# Fitting a minibinder to a bacterial SagB-type dehydrogenase domain

The surface covered here, on a bacterial SagB-type dehydrogenase domain-containing protein, is a hydrophobic patch formed by a helix and neighboring strands, bordered by polar loops. An 82-residue minibinder lays its first helix across it, with the second alongside. All structures and binding effects described here are computed, not measured.

Target sequence: MYPLQLYLVVGTVQDLTPGVYGYHPDRHHLVLIQRSDRRNLLASAAFGQDWLANAAAIVVFAADYNRTTRKYGESGKRYVHMKAGHAGQNLFLQAGALDLITVIVGDFDDEEIANVLGLPVQEQSLILMPIGRKQ

Starting binder: NDDDDEKESRRIAALIRIILPIVEFESMGVDDEEDEEELEEINEEFREKVKKAGGDEEKIEEAAEEFREDREKLIRRVRRRQ

Computed backbone of the complex, before any changes:
Amino acid sequence: MYPLQLYLVVGTVQDLTPGVYGYHPDRHHLVLIQRSDRRNLLASAAFGQDWLANAAAIVVFAADYNRTTRKYGESGKRYVHMKAGHAGQNLFLQAGALDLITVIVGDFDDEEIANVLGLPVQEQSLILMPIGRKQ
Amino acid sequence: NDDDDEKESRRIAALIRIILPIVEFESMGVDDEEDEEELEEINEEFREKVKKAGGDEEKIEEAAEEFREDREKLIRRVRRRQ
Repeated sequence: MYPLQLYLVVGTVQDLTPGVYGYHPDRHHLVLIQRSDRRNLLASAAFGQDWLANAAAIVVFAADYNRTTRKYGESGKRYVHMKAGHAGQNLFLQAGALDLITVIVGDFDDEEIANVLGLPVQEQSLILMPIGRKQ
Repeated sequence: NDDDDEKESRRIAALIRIILPIVEFESMGVDDEEDEEELEEINEEFREKVKKAGGDEEKIEEAAEEFREDREKLIRRVRRRQ
């Protein structure tokens, strides 16, 4: 099953150029897609949620619903949402172990997020998870 | 403070290193209970090693690398069965 795609919006991470990166499972590497710090654009697309603009990085889970619904029909969307929840919970727990904080952000403009990230037309963002340290 | 900024950056790099195996597992669509249990054991082992590291950044980075290695072994084994 292949419901999730990973993107990373980098702001201030040492030794990692600011930009939008995509994860390709077959390559096992992050690939730079956009070369600029897009955290402010993400925050605007998520209705001004300032954690996005101030986070060191934002993890984005996206999906291609047609790929999953073709295999499982309408139950495919439910599977995608459950997998996003599983991945998000794992990220939350591991971030906590590292004394980092994150939160699930699910309220955003789908089209604006796609434009900010440069998503393929068949993909839709499901959640954003800004990563930072506890103040 | 520069020490806190460096610590945060190393922690974020460690987190990025482990996110890929988490997402890769979910993307594979694995439905085998034993494989899911093993992944959870790998996840918990990482958290325990980080706790035992007591803020030692090198030990935390080692724990992240061990997590990645353990995940790769599991993923390779799962792929051979698919």

Each step makes substitutions in the incumbent, the best design so far, and is compared with it.

## Step 1: Ser27→Asn and Arg68→Glu

Predicted binding is stronger. In the first helix, Asn27 keeps serine's hydrogen bond to the backbone of target Leu4, and its larger side chain also rests against target Tyr2, Pro3 and Leu4. Position 68, in the third helix, makes no lasting contact with either side chain. The closer fit at 27 is a plausible cause, though the pair cannot be separated. Both are carried forward.

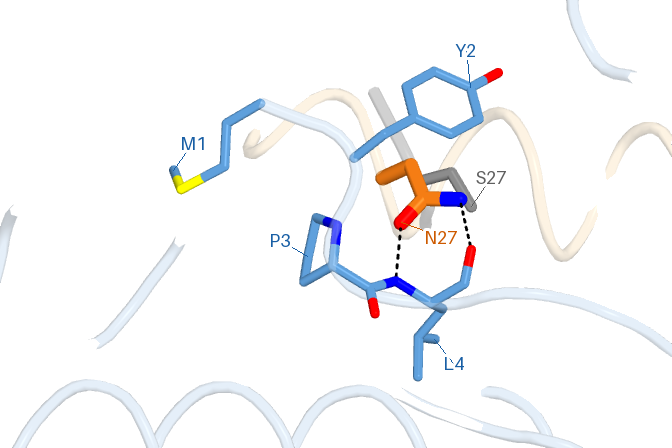
Ser27→Asn beside target Met1, Tyr2, Pro3 and Leu4, with the old side chain gray, the new one orange and target residues blue. In every panel, a dashed line is a polar contact in that particular model; some don't hold up in repeat predictions, and the text doesn't count them.

## Step 2: Ile18→Val

This is a predicted gain. Valine, one carbon smaller, still touches target Gln94. Further along the first helix, binder Leu20, Pro21 and Val23 pick up target Leu6, His28 and Leu4, respectively, while Ile19 and Glu26 each shed a contact. Less bulk may let the helix settle differently. Val18 joins the incumbent.

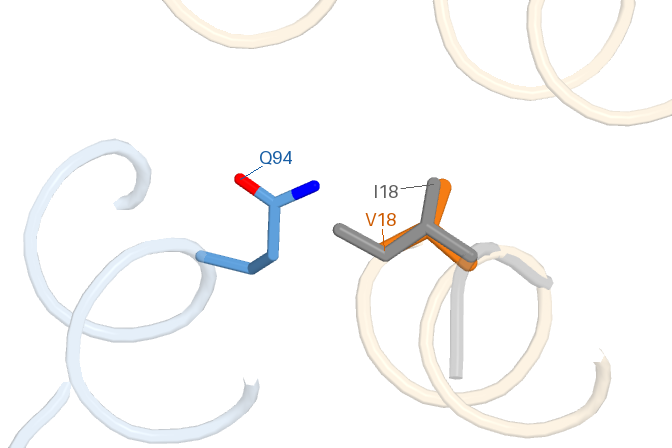
Ile18→Val beside target Gln94.

## Step 3: Ala13→Ile and Phe46→Leu

Predicted binding is much weaker. Ile13 leans on target Val13, which alanine only grazed. In the second helix, however, Leu46 reaches only target Gln94, whereas the phenyl ring also covered Leu98. Binder Arg11 loses its hydrogen bond to the Leu98 backbone too. Loosening around that leucine may explain the loss, but either substitution could contribute. Both are dropped.

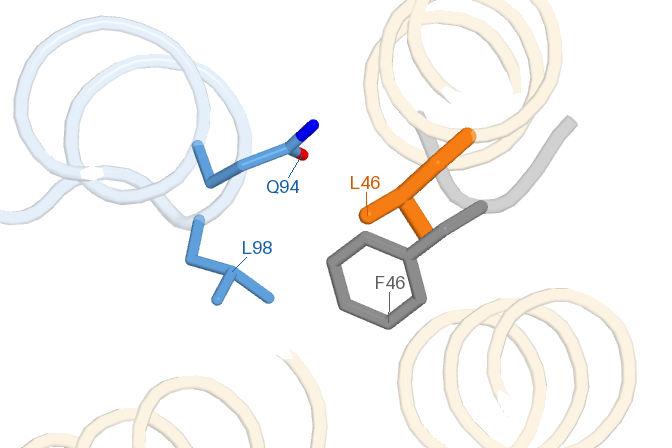
Phe46→Leu with target Gln94 and Leu98.

## Step 4: Arg71→Ala

The calculation strongly favors this substitution. Arg71 reached from the third helix to hydrogen-bond with target Tyr23, and alanine makes no lasting contact. Binder Glu24 now hydrogen-bonds to target Tyr23 and His28, as it did in the starting design, and binder Ser9 gains a main-chain bond with target Gln14. The long arginine may have hindered the first helix's seating, so a hydrogen bond is not automatically worth keeping. Ala71 is carried forward.

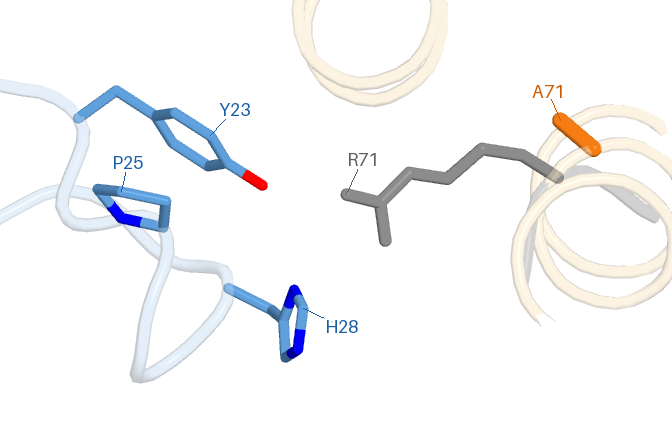
Arg71→Ala near target Tyr23, Pro25 and His28.

## Step 5: Glu8→Asp and Asn27→Lys

The pair gives a predicted loss. Asp8 retains the salt bridge to target Arg133, but the shorter side chain loses the bond to its backbone. Lys27 still touches target Leu4 while giving up both the bond to its backbone and the contact with Tyr2. Binder Ser9's main-chain bond also disappears. Poorer anchoring at either end of the first helix could be responsible, and the incumbent stands.

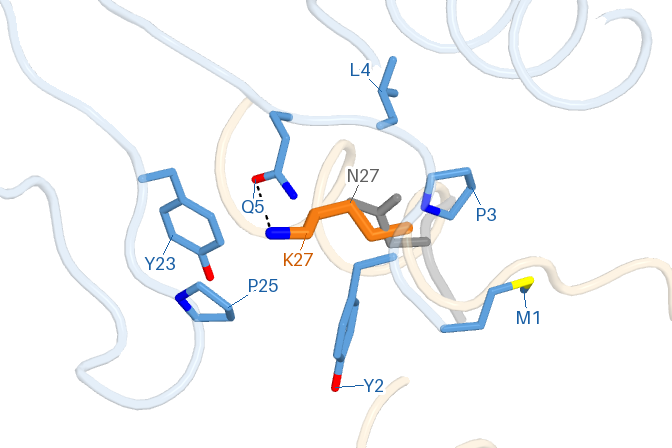
Asn27→Lys among target residues including Tyr2, Pro3 and Leu4.

## Step 6: Glu8→Asp and Glu26→Met

Predicted binding is weaker. Asp8 again misses the backbone of target Arg133. Met26 lies against target His86, Ala87 and Asn90, but lacks Glu26's hydrogen bonds to His86 and Lys83. Asp8 is a suspect in both this loss and the previous one, although it is never tested alone. Neither substitution is kept.

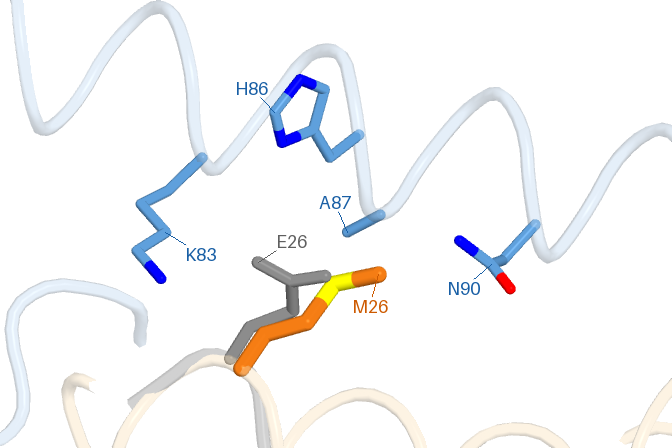
Glu26→Met with target Lys83, His86, Ala87 and Asn90.

## Step 7: Glu61→Asp

Predicted binding is essentially unchanged. Glu61, in the third helix, only brushes target Gln14, and aspartate falls short of it. The charge is preserved and there seems little contact to lose. Glu61 stays.

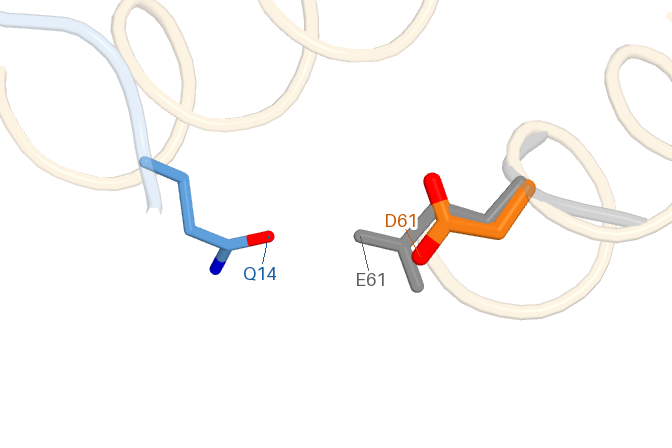
Glu61→Asp near target Gln14.

## Step 8: Ile19→Leu

The calculation has no clear preference. In the middle of the first helix, leucine extends isoleucine's contact with target Leu91 to Leu6 and Val59. Meanwhile, binder Leu20 loses target Leu6, and binder Glu24 loses its bond to target His28. These shifts may cancel, and Ile19 is retained.

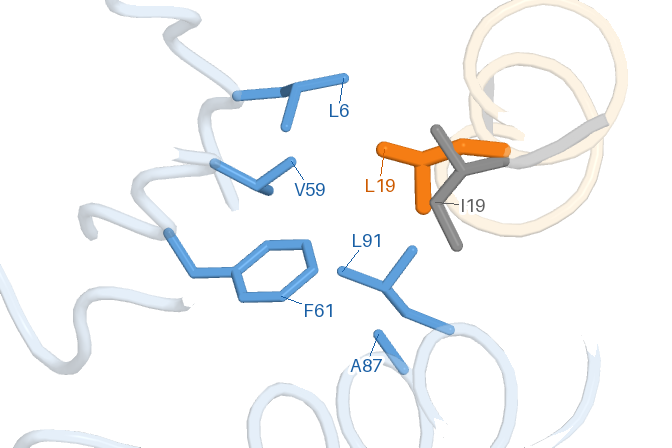
Ile19→Leu amid target Leu6, Val59, Phe61, Ala87 and Leu91.

## Step 9: Asp4→Pro and Ser9→Val

This combination is disfavored by the calculation. At the start of the first helix, Pro4 makes a backbone hydrogen bond to target Arg133, which aspartate hardly met. Val9 touches target Thr12, Val13 and Gln14, but both of serine's bonds to the Gln14 backbone vanish. Valine's branching may hinder the close approach that main-chain bonding needs, though proline could share the blame. Both are discarded.

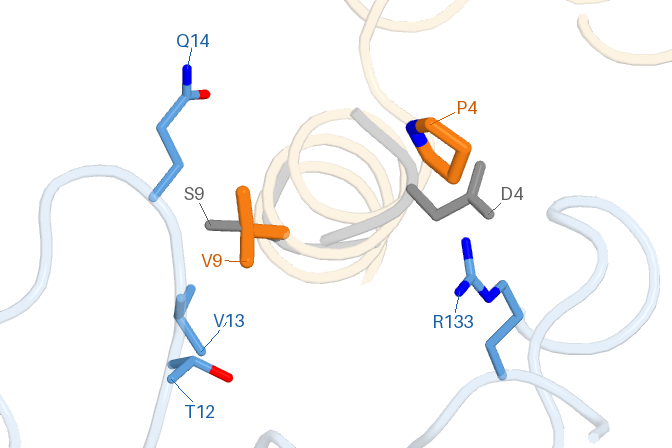
Ser9→Val and Asp4→Pro with target Thr12, Val13, Gln14 and Arg133.

## Step 10: Lys52→Glu

Predicted binding holds level. Neither side chain at this second-helix position engages the target, which probably explains why reversing the charge matters so little. Lys52 remains.

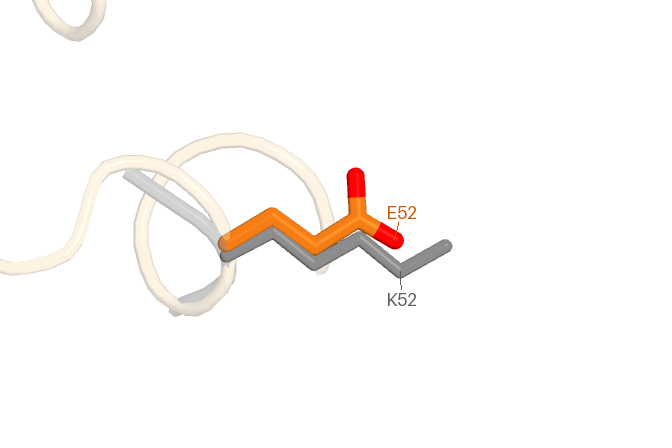
Lys52→Glu, with no target residue near enough to draw.

## Step 11: Pro21→Glu

There is no clear predicted gain or loss. Replacing a proline within a helix often helps stability, but here neither residue keeps in touch with the target. Contacts shift elsewhere without net benefit, and the incumbent keeps Pro21.

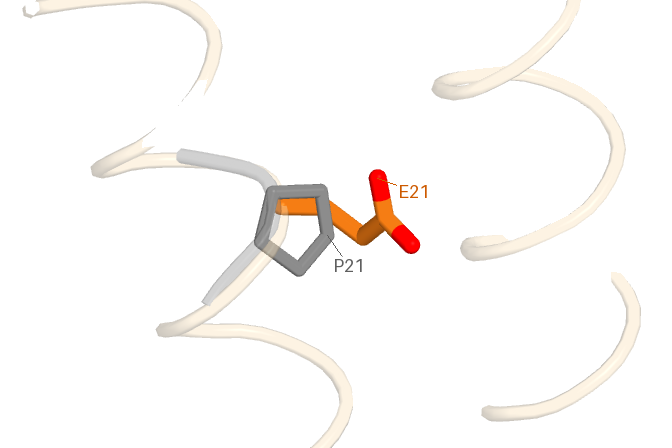
Pro21→Glu, with no target residue within drawing range.

## Step 12: Leu15→Phe and Val50→Leu

The result is a predicted loss. In the first helix, Phe15 meets the same target residues as leucine: Leu91, Gln94, Ala95, Leu98, Leu100 and Ile131. In the second, Leu50 adds target Ala97 to valine's contact with Leu98. Yet binder Arg11 and Arg47 no longer rest against target Leu98 and Gln94, respectively. Extra bulk at either position may crowd an already filled site. Both substitutions are set aside.

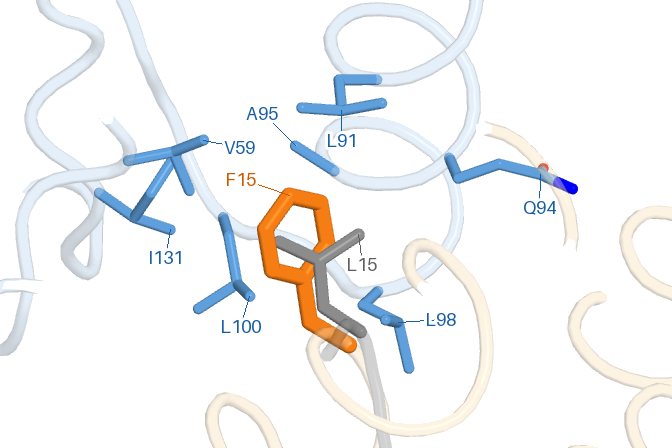
Leu15→Phe surrounded by target residues including Leu91, Ala95, Leu98, Leu100 and Ile131.

## Step 13: Ser9→Gln

Predicted binding is about the same. Glutamine gives up serine's side-chain bond to the backbone of target Gln14, but preserves the main-chain bond and touches target Thr12, Val13 and Gln14. The added contact may offset the lost bond. Ser9 stays.

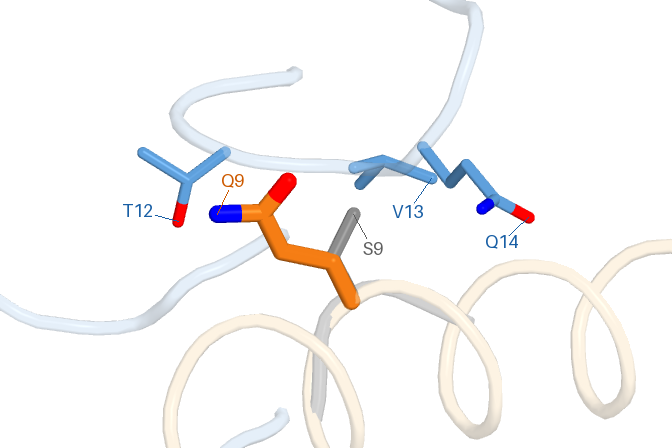
Ser9→Gln along target Thr12, Val13 and Gln14.

## Step 14: Ser9→Met

The calculation treats this as neutral, leaving the incumbent in place. Methionine touches the same target residues as glutamine and likewise preserves the main-chain bond to target Gln14. Serine's hydroxyl therefore looks dispensable. The main-chain bond, absent from the valine design, may matter more.

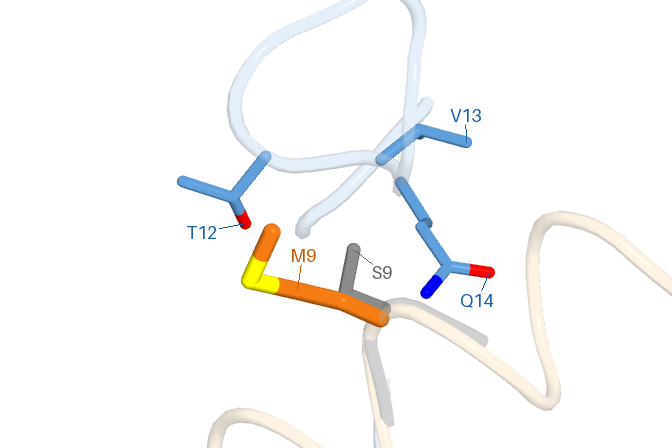
Ser9→Met along target Thr12, Val13 and Gln14.

## Step 15: Glu24→Arg

Predicted binding scarcely moves. Arginine trades glutamate's hydrogen bonds to target Tyr23 and His28 for contact with Tyr23 and Pro25 and a bond to the Pro25 backbone. The backbone of binder Leu20 now bonds to target Tyr23. This edge apparently accepts either charge, and Glu24 is retained.

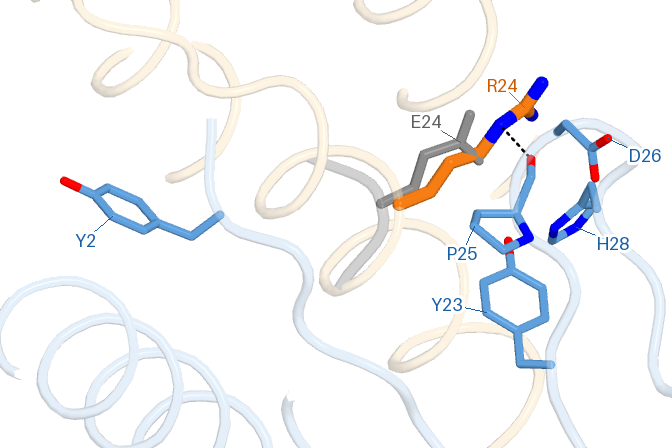
Glu24→Arg near target residues including Tyr23, Pro25 and His28.

## Step 16: Arg79→Tyr

The calculation finds little difference. Arg79, late in the third helix, hydrogen-bonds to target Tyr2, while tyrosine forms no lasting contact. That peripheral bond seems to contribute little, and Arg79 stays.

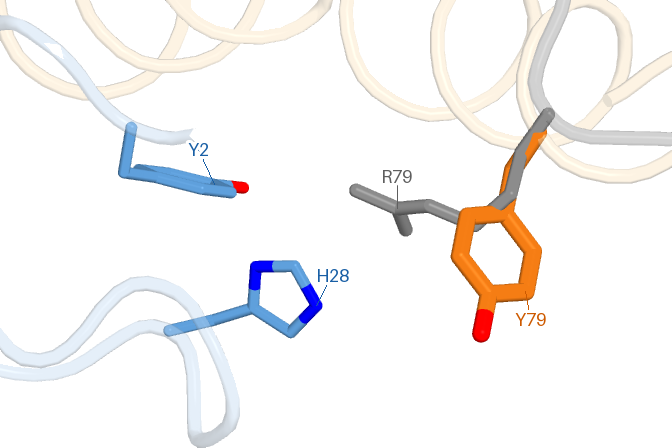
Arg79→Tyr near target Tyr2 and His28.

## The resulting design

The best design is the incumbent from step 4, carrying Ile18→Val, Ser27→Asn, Arg68→Glu and Arg71→Ala. Its predicted binding is much stronger than the starting binder's, and its interface is modelled with confidence.

Final binder: NDDDDEKESRRIAALIRVILPIVEFENMGVDDEEDEEELEEINEEFREKVKKAGGDEEKIEEAAEEFEEDAEKLIRRVRRRQ

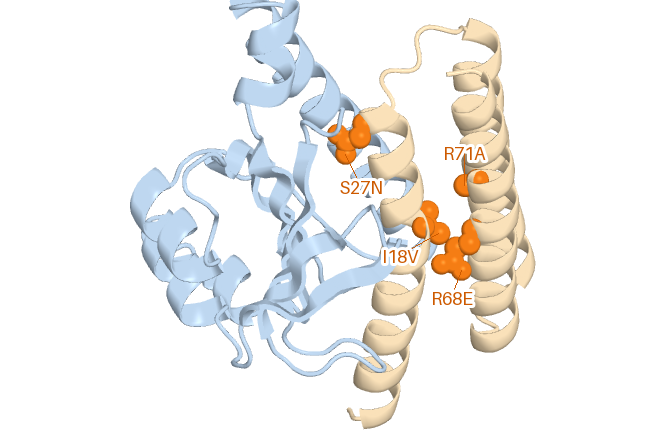
The whole final complex, with the target pale blue, the binder pale orange and side chains that differ from the start shown as orange spheres.

## What this target wants from a binder

The predictions favor a first helix with a hydrophobic face. Binder Ile12, Leu15, Ile16, Ile19, Leu20 and Val23 cover the patch that includes target Leu6, Leu8, Phe61, Leu91, Leu98 and Leu100. Leucine serves as well as isoleucine at binder position 19, and valine is preferred to isoleucine at 18. From the second helix, Phe46 and Val50 close over target Leu98, while Asn43 and Arg47 hydrogen-bond to target Gln94.

At the rim, the favored design bonds to the target's backbone: Glu8 to Arg133, Ser9 to Gln14, Arg11 to Leu98 and Asn27 to Leu4. Binder Glu26 adds a bond to target His86. Position 9 also tolerates glutamine or methionine, and 24 tolerates arginine. The substitutions tried at 21, 52, 61 and 79 make little predicted difference.

The clearest preference is for small alanine over arginine at binder position 71. The predictions also caution against shortening Glu8, shrinking Phe46, adding bulk at 13, 15 or 50, and introducing Pro4, Val9, Met26 or Lys27. Each of those warnings comes from a paired change, so the individual costs remain uncertain.